Tuning a minibinder against a mycobacterial protein

The starting design is a 76-residue helical minibinder, and its target is a carboxymuconolactone decarboxylase family protein from Mycobacterium sp.

Target: MARTPLGTISEYTRHGDNPTPPNLALSIGHPTALADANLALFGCLARGDVSARFRKLATLSVAAVLRNGYEWGHHAPTAAGVGISKKCVDAIRNGERGVLDDSDQLIVDYAAAVERQDVSDDLWRRISAELTVPQQVQLTTLSALYGFYSRIQVALQVDQDLGYDSEF

Starting design: MSLKDMLADKSYDFPSEVGYYFIEERYNIAEVFLNKHPEIDTDNVTDETFEEYLKKFKKYFKEYDKNLKKLRKKYR

Backbone model:
């Protein structure tokens, strides 16, 4: 049961989508300006230079490291829409190697290392060879941001959104 | 503002079987749609061509929306 009531978020989107934000986004809305700042940051990453595929891989990877059912429930079902097969989703969930192609595995490994705070020089060399500087920063920020969300969700006991599975 | 962003913004007007999409997902759906349509010149969008692309995107979104219910059950 959530420790804090859902807060508020202003009309961030130009087209009035605010009435149905997820519980996490609303939980940060004490005050409204805090939820708005979070949405603005997240929006920059969603519209940024890292592909939807790589962003989903990073999100799933961090959720798997943290065994985060809230984020898994939101993101695993939509992985197919960005070309990540169920077999690959299962491999990320279980930490299974040898299933993802090398490029996808690199993204998964990097995001996990960001969460664990153990990005080696070798891992950095491999990532920086694949990505531009804006992409490097955006992928890193996104990976850290899902750790940030997970800590809030756990501390405030944020309830899963209606219609989403909460089991990792 | 990119064509991807404009399409994603307009998707809030579309009917939805799922009912709610996490905000990132609308941008992801638009990105995948545009990747499947390399004939669309995203640098030269007019009011007339935008309406054409929006019509195609709405059809794509409707198919995606129907499939998402199945995908959510599949990952349980």
């Amino acid at each position: 049961m959530a420790r804090t009531p859902l807060g508020t978020i202003s009309e961030y989107t130009r087209h009035g989508d605010n009435p149905t934000p997820p519980n996490l986004a609303l939980s940060i809305g004490h005050p409204t300006a805090l939820a708005d700042a979070n949405l603005a940051l997240f929006g920059c990453l969603a519209r940024g230079d890292v592909s939807a595929r790589f962003r989903k891989l990073a999100t799933l990877s961090v959720a798997a490291v943290l065994r985060n059912g809230y984020e898994w429930g939101h993101h695993a079902p939509t992985a197919a829409g960005v070309g990540i097969s169920k077999k690959c989703v299962d491999a990320i969930r279980n930490g299974e190697r040898g299933v993802l192609d090398d490029s996808d595995q690199l993204i998964v490994d990097y995001a996990a290392a960001v969460e664990r705070q153990d990005v080696s020089d070798d891992l950095w060399r491999r990532i920086s060879a694949e990505l531009t500087v804006p992409q490097q920063v955006q992928l890193t920020t996104l990976s850290a941001l899902y750790g940030f969300y997970s800590r809030i969700q756990v501390a405030l006991q944020v309830d899963q959104d209606l219609g989403y599975d909460s089991e990792f | 503002m990119s064509l991807k962003d404009m399409l994603a913004d307009k998707s809030y007007d579309f009917p939805s079987e799922v009912g709610y999409y996490f905000i990132e997902e609308r941008y992801n759906i638009a990105e995948v749609f545009l990747n499947k349509h390399p004939e669309i010149d995203t640098d030269n969008v007019t009011d007339e061509t935008f309406e054409e692309y929006l019509k195609k995107f709405k059809k794509y979104f409707k198919e995606y929306d129907k499939n998402l219910k199945k995908l959510r059950k599949k990952y349980r």

The binder's second helix lies against the target's Phe42, Ala52, Arg55 and Val82, while its third covers Pro77 through Gly81 and reaches Lys86. A binder loop rests on the target's Pro22. Every structure and outcome here comes from computation, with nothing measured. Each variant is built from, and compared with, the best design so far, called the incumbent.

If you tried Asp5Tyr in the binder, what would you anticipate for binding?

Result: Essentially no predicted change. Asp5, in the first helix, lies against the target's Arg47. Tyrosine keeps that contact and adds a hydrogen bond to the arginine's backbone, while the binder's Glu25 loses its hydrogen bond to the target's Thr78. The starting design stays.

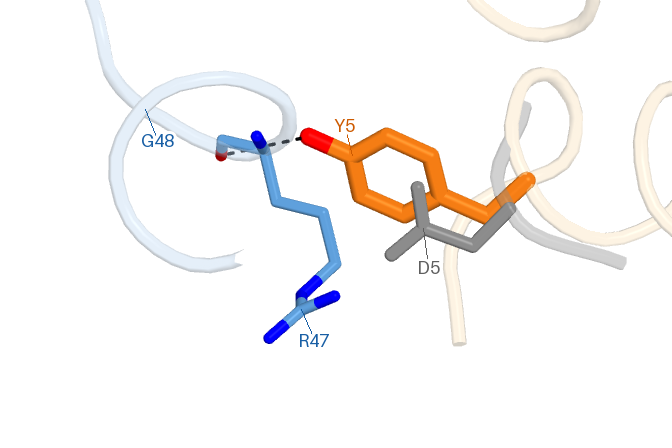
Asp5Tyr beside the target's Arg47 and Gly48, with the old side chain gray, the new one orange and target residues blue. In every panel, a dashed line is a polar contact in that particular model; the text counts only contacts that most of the models share.

Claim: the Lys4Leu/Arg72Glu variant and the incumbent bind about equally. True or false?

Result: True, as modelled. Lys4 only grazes the target, and leucine makes no lasting contact. In the third helix, glutamate gives up Arg72's packing on the target's Pro77 and its hydrogen bond to Tyr164. The binder's Tyr20 picks up Tyr164, which may compensate. Neither substitution is kept.

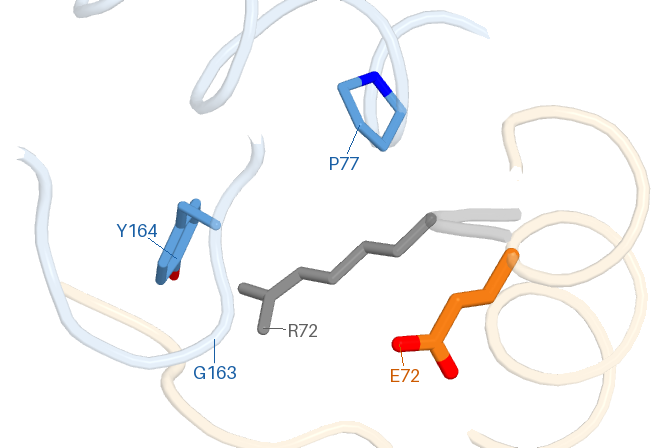
Arg72Glu near the target's Pro77, Gly163 and Tyr164.

True or false: Glu25Asp/Tyr64Phe/Arg72Lys would boost affinity.

Result: False; predicted affinity goes down, and the variant is dropped. Aspartate at 25, in the second helix, keeps the salt bridge to the target's Lys56 but loses the hydrogen bond to Thr78. Phe64 sits on the target's Gly81 as tyrosine did, and Lys72 hydrogen-bonds to the Gly163 backbone in place of Tyr164. The cost cannot be assigned to any one change.

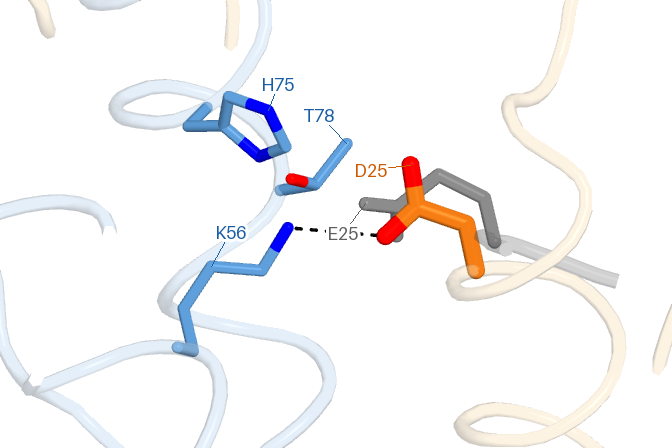
Glu25Asp with the target's Lys56, His75 and Thr78.

Should the Phe22Lys/Ile23Ala variant bind worse than the incumbent?

Result: No, it is predicted to bind about the same. Phe22, in the loop, packs on the target's Pro22 and Phe42, whereas lysine forms a salt bridge with the target's Glu71 and a hydrogen bond with His75. Alanine loses Ile23's hold on the target's Leu39 and Phe42. Polar gains may offset hydrophobic losses, and the incumbent stands.

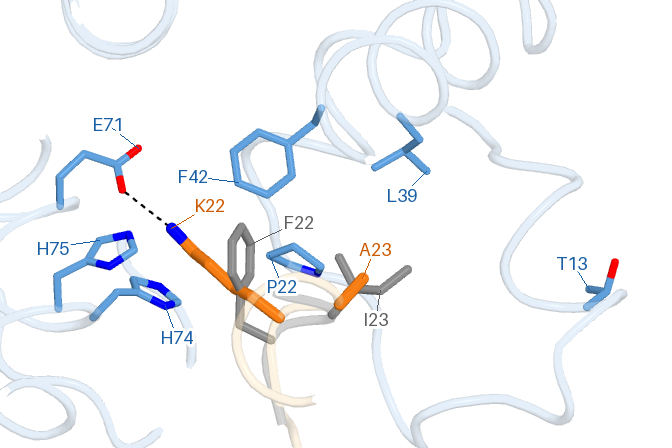
Phe22Lys/Ile23Ala among the target's Pro22, Leu39, Phe42, Glu71, His74 and His75.

I'm worried Asp5Leu/Glu24Leu/Tyr64Trp might wreck binding. Should I be?

Result: Yes, binding is predicted to worsen sharply, and the variant is discarded. It cannot be placed reliably on the target, so its contacts are unknown. In the incumbent, Glu24 packs on the target's Phe42 and pairs with Arg55. Leucine cannot supply that charge, a plausible cause, though the other substitutions may contribute.

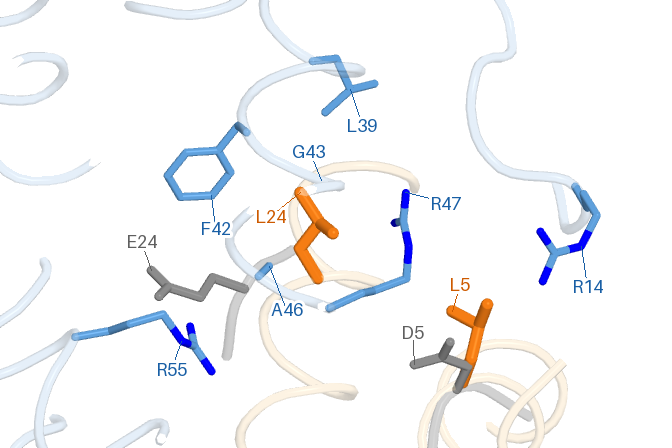
Glu24Leu and Asp5Leu, laid onto the earlier design's pose, near the target's Phe42, Arg47 and Arg55.

If the binder carried Tyr20Glu/Glu25Asp, would binding get stronger?

Result: No, it is expected to weaken, so the incumbent stays. No dependable pose emerges. Tyr20 normally lies on the target's Thr20, Pro21 and Pro22, and proline rings generally suit an aromatic partner better than a carboxylate. Glu25Asp has also appeared in another weaker variant, so either substitution could be responsible.

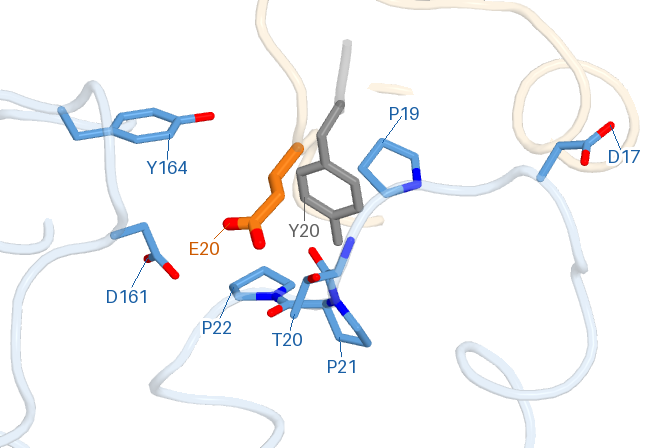
Tyr20Glu beside the target's Pro19, Thr20, Pro21 and Pro22.

What would you anticipate from Glu31Ser alone?

Result: A large decline in predicted binding, and the substitution is rejected. Glu31, in the second helix, packs on the target's Ala52, hydrogen-bonds to its backbone and forms a salt bridge with Arg55. The serine variant has no trustworthy pose, probably because a short, neutral side chain cannot take over those roles.

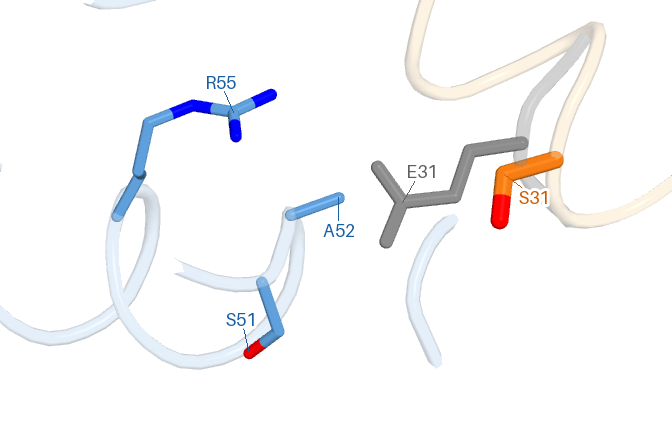
Glu31Ser with the target's Ser51, Ala52 and Arg55.

Claim: Lys74Leu leaves binding about where it is. True or false?

Result: False; the variant is predicted to bind better and becomes the incumbent. Both side chains pack against the target's Lys86 from near the end of the third helix. Leucine plausibly helps by removing a positive charge next to another, while still offering a nonpolar surface to the lysine's hydrocarbon stem.

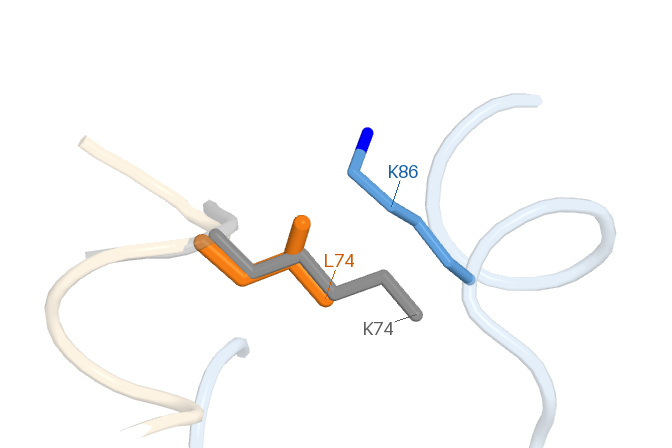
Lys74Leu next to the target's Lys86.

True or false: Ile23Pro would raise affinity.

Result: False; computed affinity stays level, and isoleucine remains. Ile23 packs on the target's Phe42, while proline merely brushes Leu39. The position is at the start of the second helix, where proline is often tolerated. Together with the earlier alanine, this suggests the isoleucine's packing is dispensable.

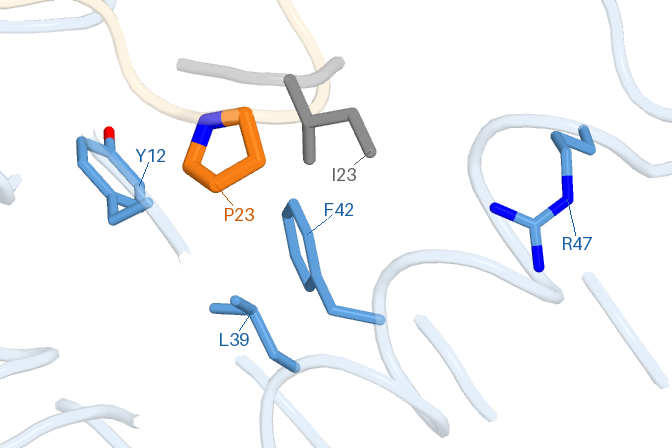
Ile23Pro near the target's Leu39 and Phe42.

Would you expect Phe22Gln/Asn28Asp/Leu71Glu to bind worse than the incumbent?

Result: No, it should bind better by the prediction, and all three substitutions carry forward. In the middle of the second helix, Asp28 keeps asparagine's packing on the target's Ala52 and Val82 and turns a hydrogen bond with Arg55 into a salt bridge. Gln22 stays on the target's Pro22 but leaves His74, and the binder's Glu71 packs on Pro77 and Ala80 as leucine did.

The new charge pair is an appealing explanation, though it is not tested alone. The gain comes even as the binder's Glu25 loses its bonds to the target's Lys56 and Thr78, so those look optional.

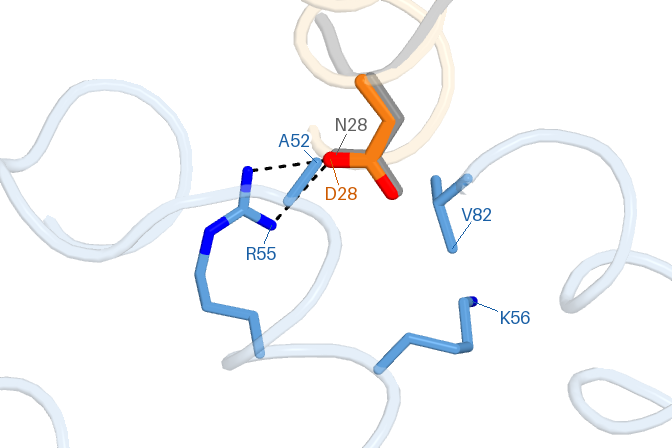
Asn28Asp among the target's Ala52, Arg55, Lys56 and Val82.

Should I worry that Glu51Lys/Tyr64Trp/Leu68Thr might hurt binding?

Result: Yes, modelled binding worsens, and the variant is set aside. All three positions are in the third helix. Position 51 has no stable target contact either way, and Trp64 rests on the target's Gly81 like tyrosine. Leu68 covers the target's Pro77 and Thr78, which the smaller threonine hardly reaches. That lost packing is the most visible suspect.

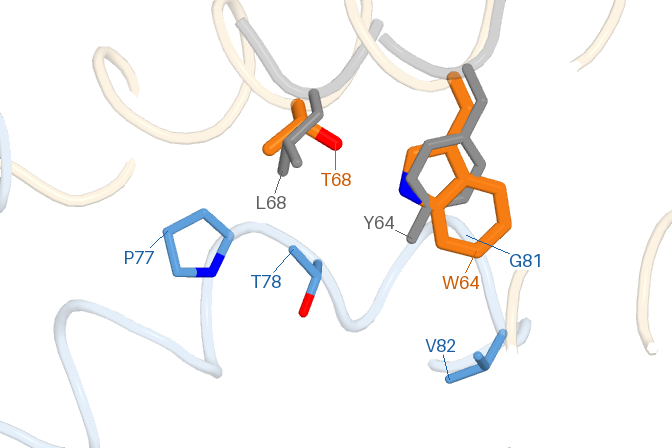
Tyr64Trp and Leu68Thr over the target's Pro77, Thr78, Gly81 and Val82.

With Tyr21Val/Asp28His/Glu71Pro, would the binder hold on more strongly?

Result: No, predicted binding becomes far weaker, and nothing is kept. The variant has no credible placement, so explanations are tentative. Tyr21 has no regular target contact to lose, but histidine at 28 removes a negative partner for the target's Arg55, and proline at 71 could distort the third helix where it meets Pro77 and Ala80.

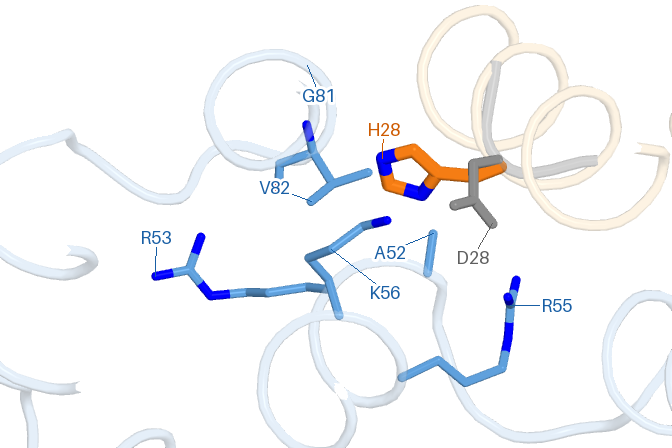
Asp28His, laid onto the earlier design's pose, with the target's Ala52, Arg55, Lys56 and Val82.

If you tried Glu31Ala, what outcome would you anticipate?

Result: A steep predicted decline, so glutamate stays. In this incumbent, Glu31 packs on the target's Ser51 and Ala52 and hydrogen-bonds to the Ala52 backbone. Alanine, like serine, leaves the pose uncertain. Since alanine favors helices, the likelier problem is the loss of glutamate's reach and carboxylate.

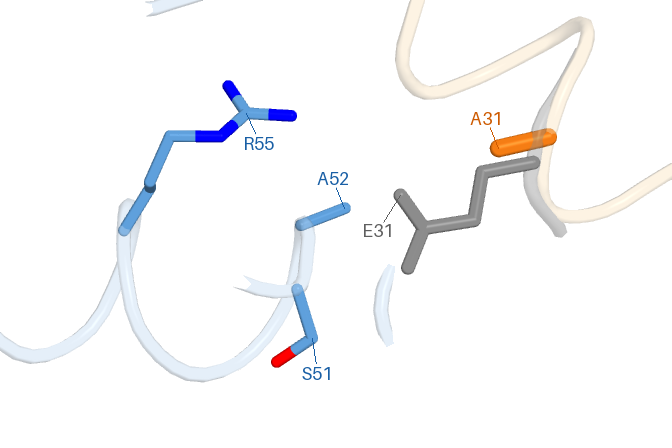
Glu31Ala beside the target's Ser51, Ala52 and Arg55.

Claim: the Thr42Val/Tyr64Trp variant and the incumbent bind about equally. True or false?

Result: False; the variant is computed to bind better and takes over. The binder's position 42 is in a loop with no consistent target contact. Trp64 keeps tyrosine's place on the target's Gly81, and a broader ring may better cover the backbone that glycine leaves exposed. The contacts do not settle which substitution helps. Tryptophan's presence here suggests that the earlier setbacks involving it owe more to its companions.

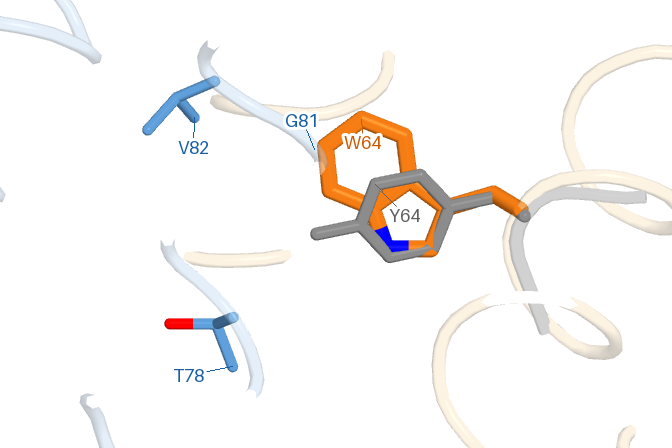
Tyr64Trp with the target's Thr78, Gly81 and Val82.

True or false: Asp28Glu/Val32Ala would boost affinity.

Result: False; predicted affinity falls a long way, and the incumbent holds. The longer Glu28 still packs on the target's Ala52 and Val82 but pairs with Lys56 in place of Arg55. The binder's Glu31 loses its bridge to Arg55 too. Alanine gives up Val32's packing on the target's Val82 and only skims Gly81. Either the rearranged charges or the lost packing could explain the drop.

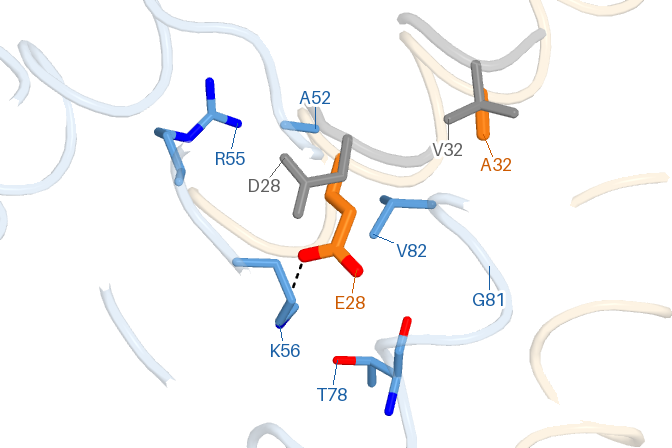
Asp28Glu/Val32Ala with the target's Ala52, Arg55, Lys56, Gly81 and Val82.

The best design overall carries Phe22Gln/Asn28Asp/Thr42Val/Tyr64Trp/Leu71Glu/Lys74Leu. It is predicted to bind far better than the start, with a confidently modelled interface.

Final design: MSLKDMLADKSYDFPSEVGYYQIEERYDIAEVFLNKHPEIDVDNVTDETFEEYLKKFKKYFKEWDKNLKKERKLYR

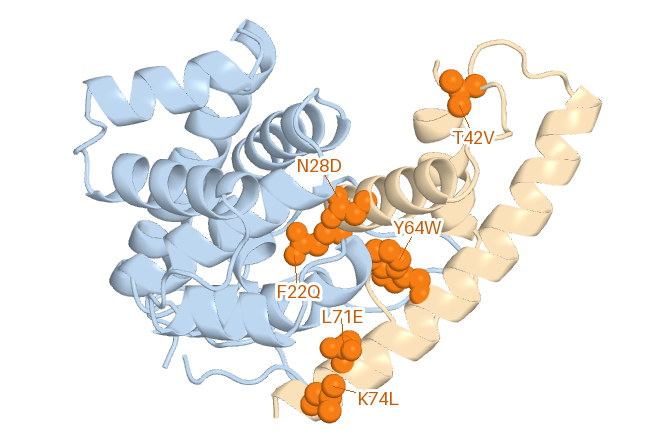
The whole final complex, with the target pale blue, the binder pale orange and side chains that differ from the start as orange spheres.

The predictions favor a binder that surrounds the target's Arg55 with acidic side chains from one helix face: Glu24, Asp28 and Glu31. The evidence is clearest for Glu31, which also meets the target's Ala52 backbone. Around this cluster they favor ring and nonpolar packing, with the binder's Tyr20 on the target's proline-rich loop, Val32 on Val82, Trp64 on Gly81 and Leu68 on Pro77 and Thr78, although those positions were changed only in combination. Beside the target's Lys86, they prefer leucine to lysine at binder position 74.

Binder positions 5, 22, 23 and 72 appear more forgiving. The predictions argue most firmly against shortening Glu31, and more tentatively against removing the charge at 24 or 28, lengthening Asp28, shrinking Val32 or Leu68, making position 20 acidic, or putting proline inside the third helix.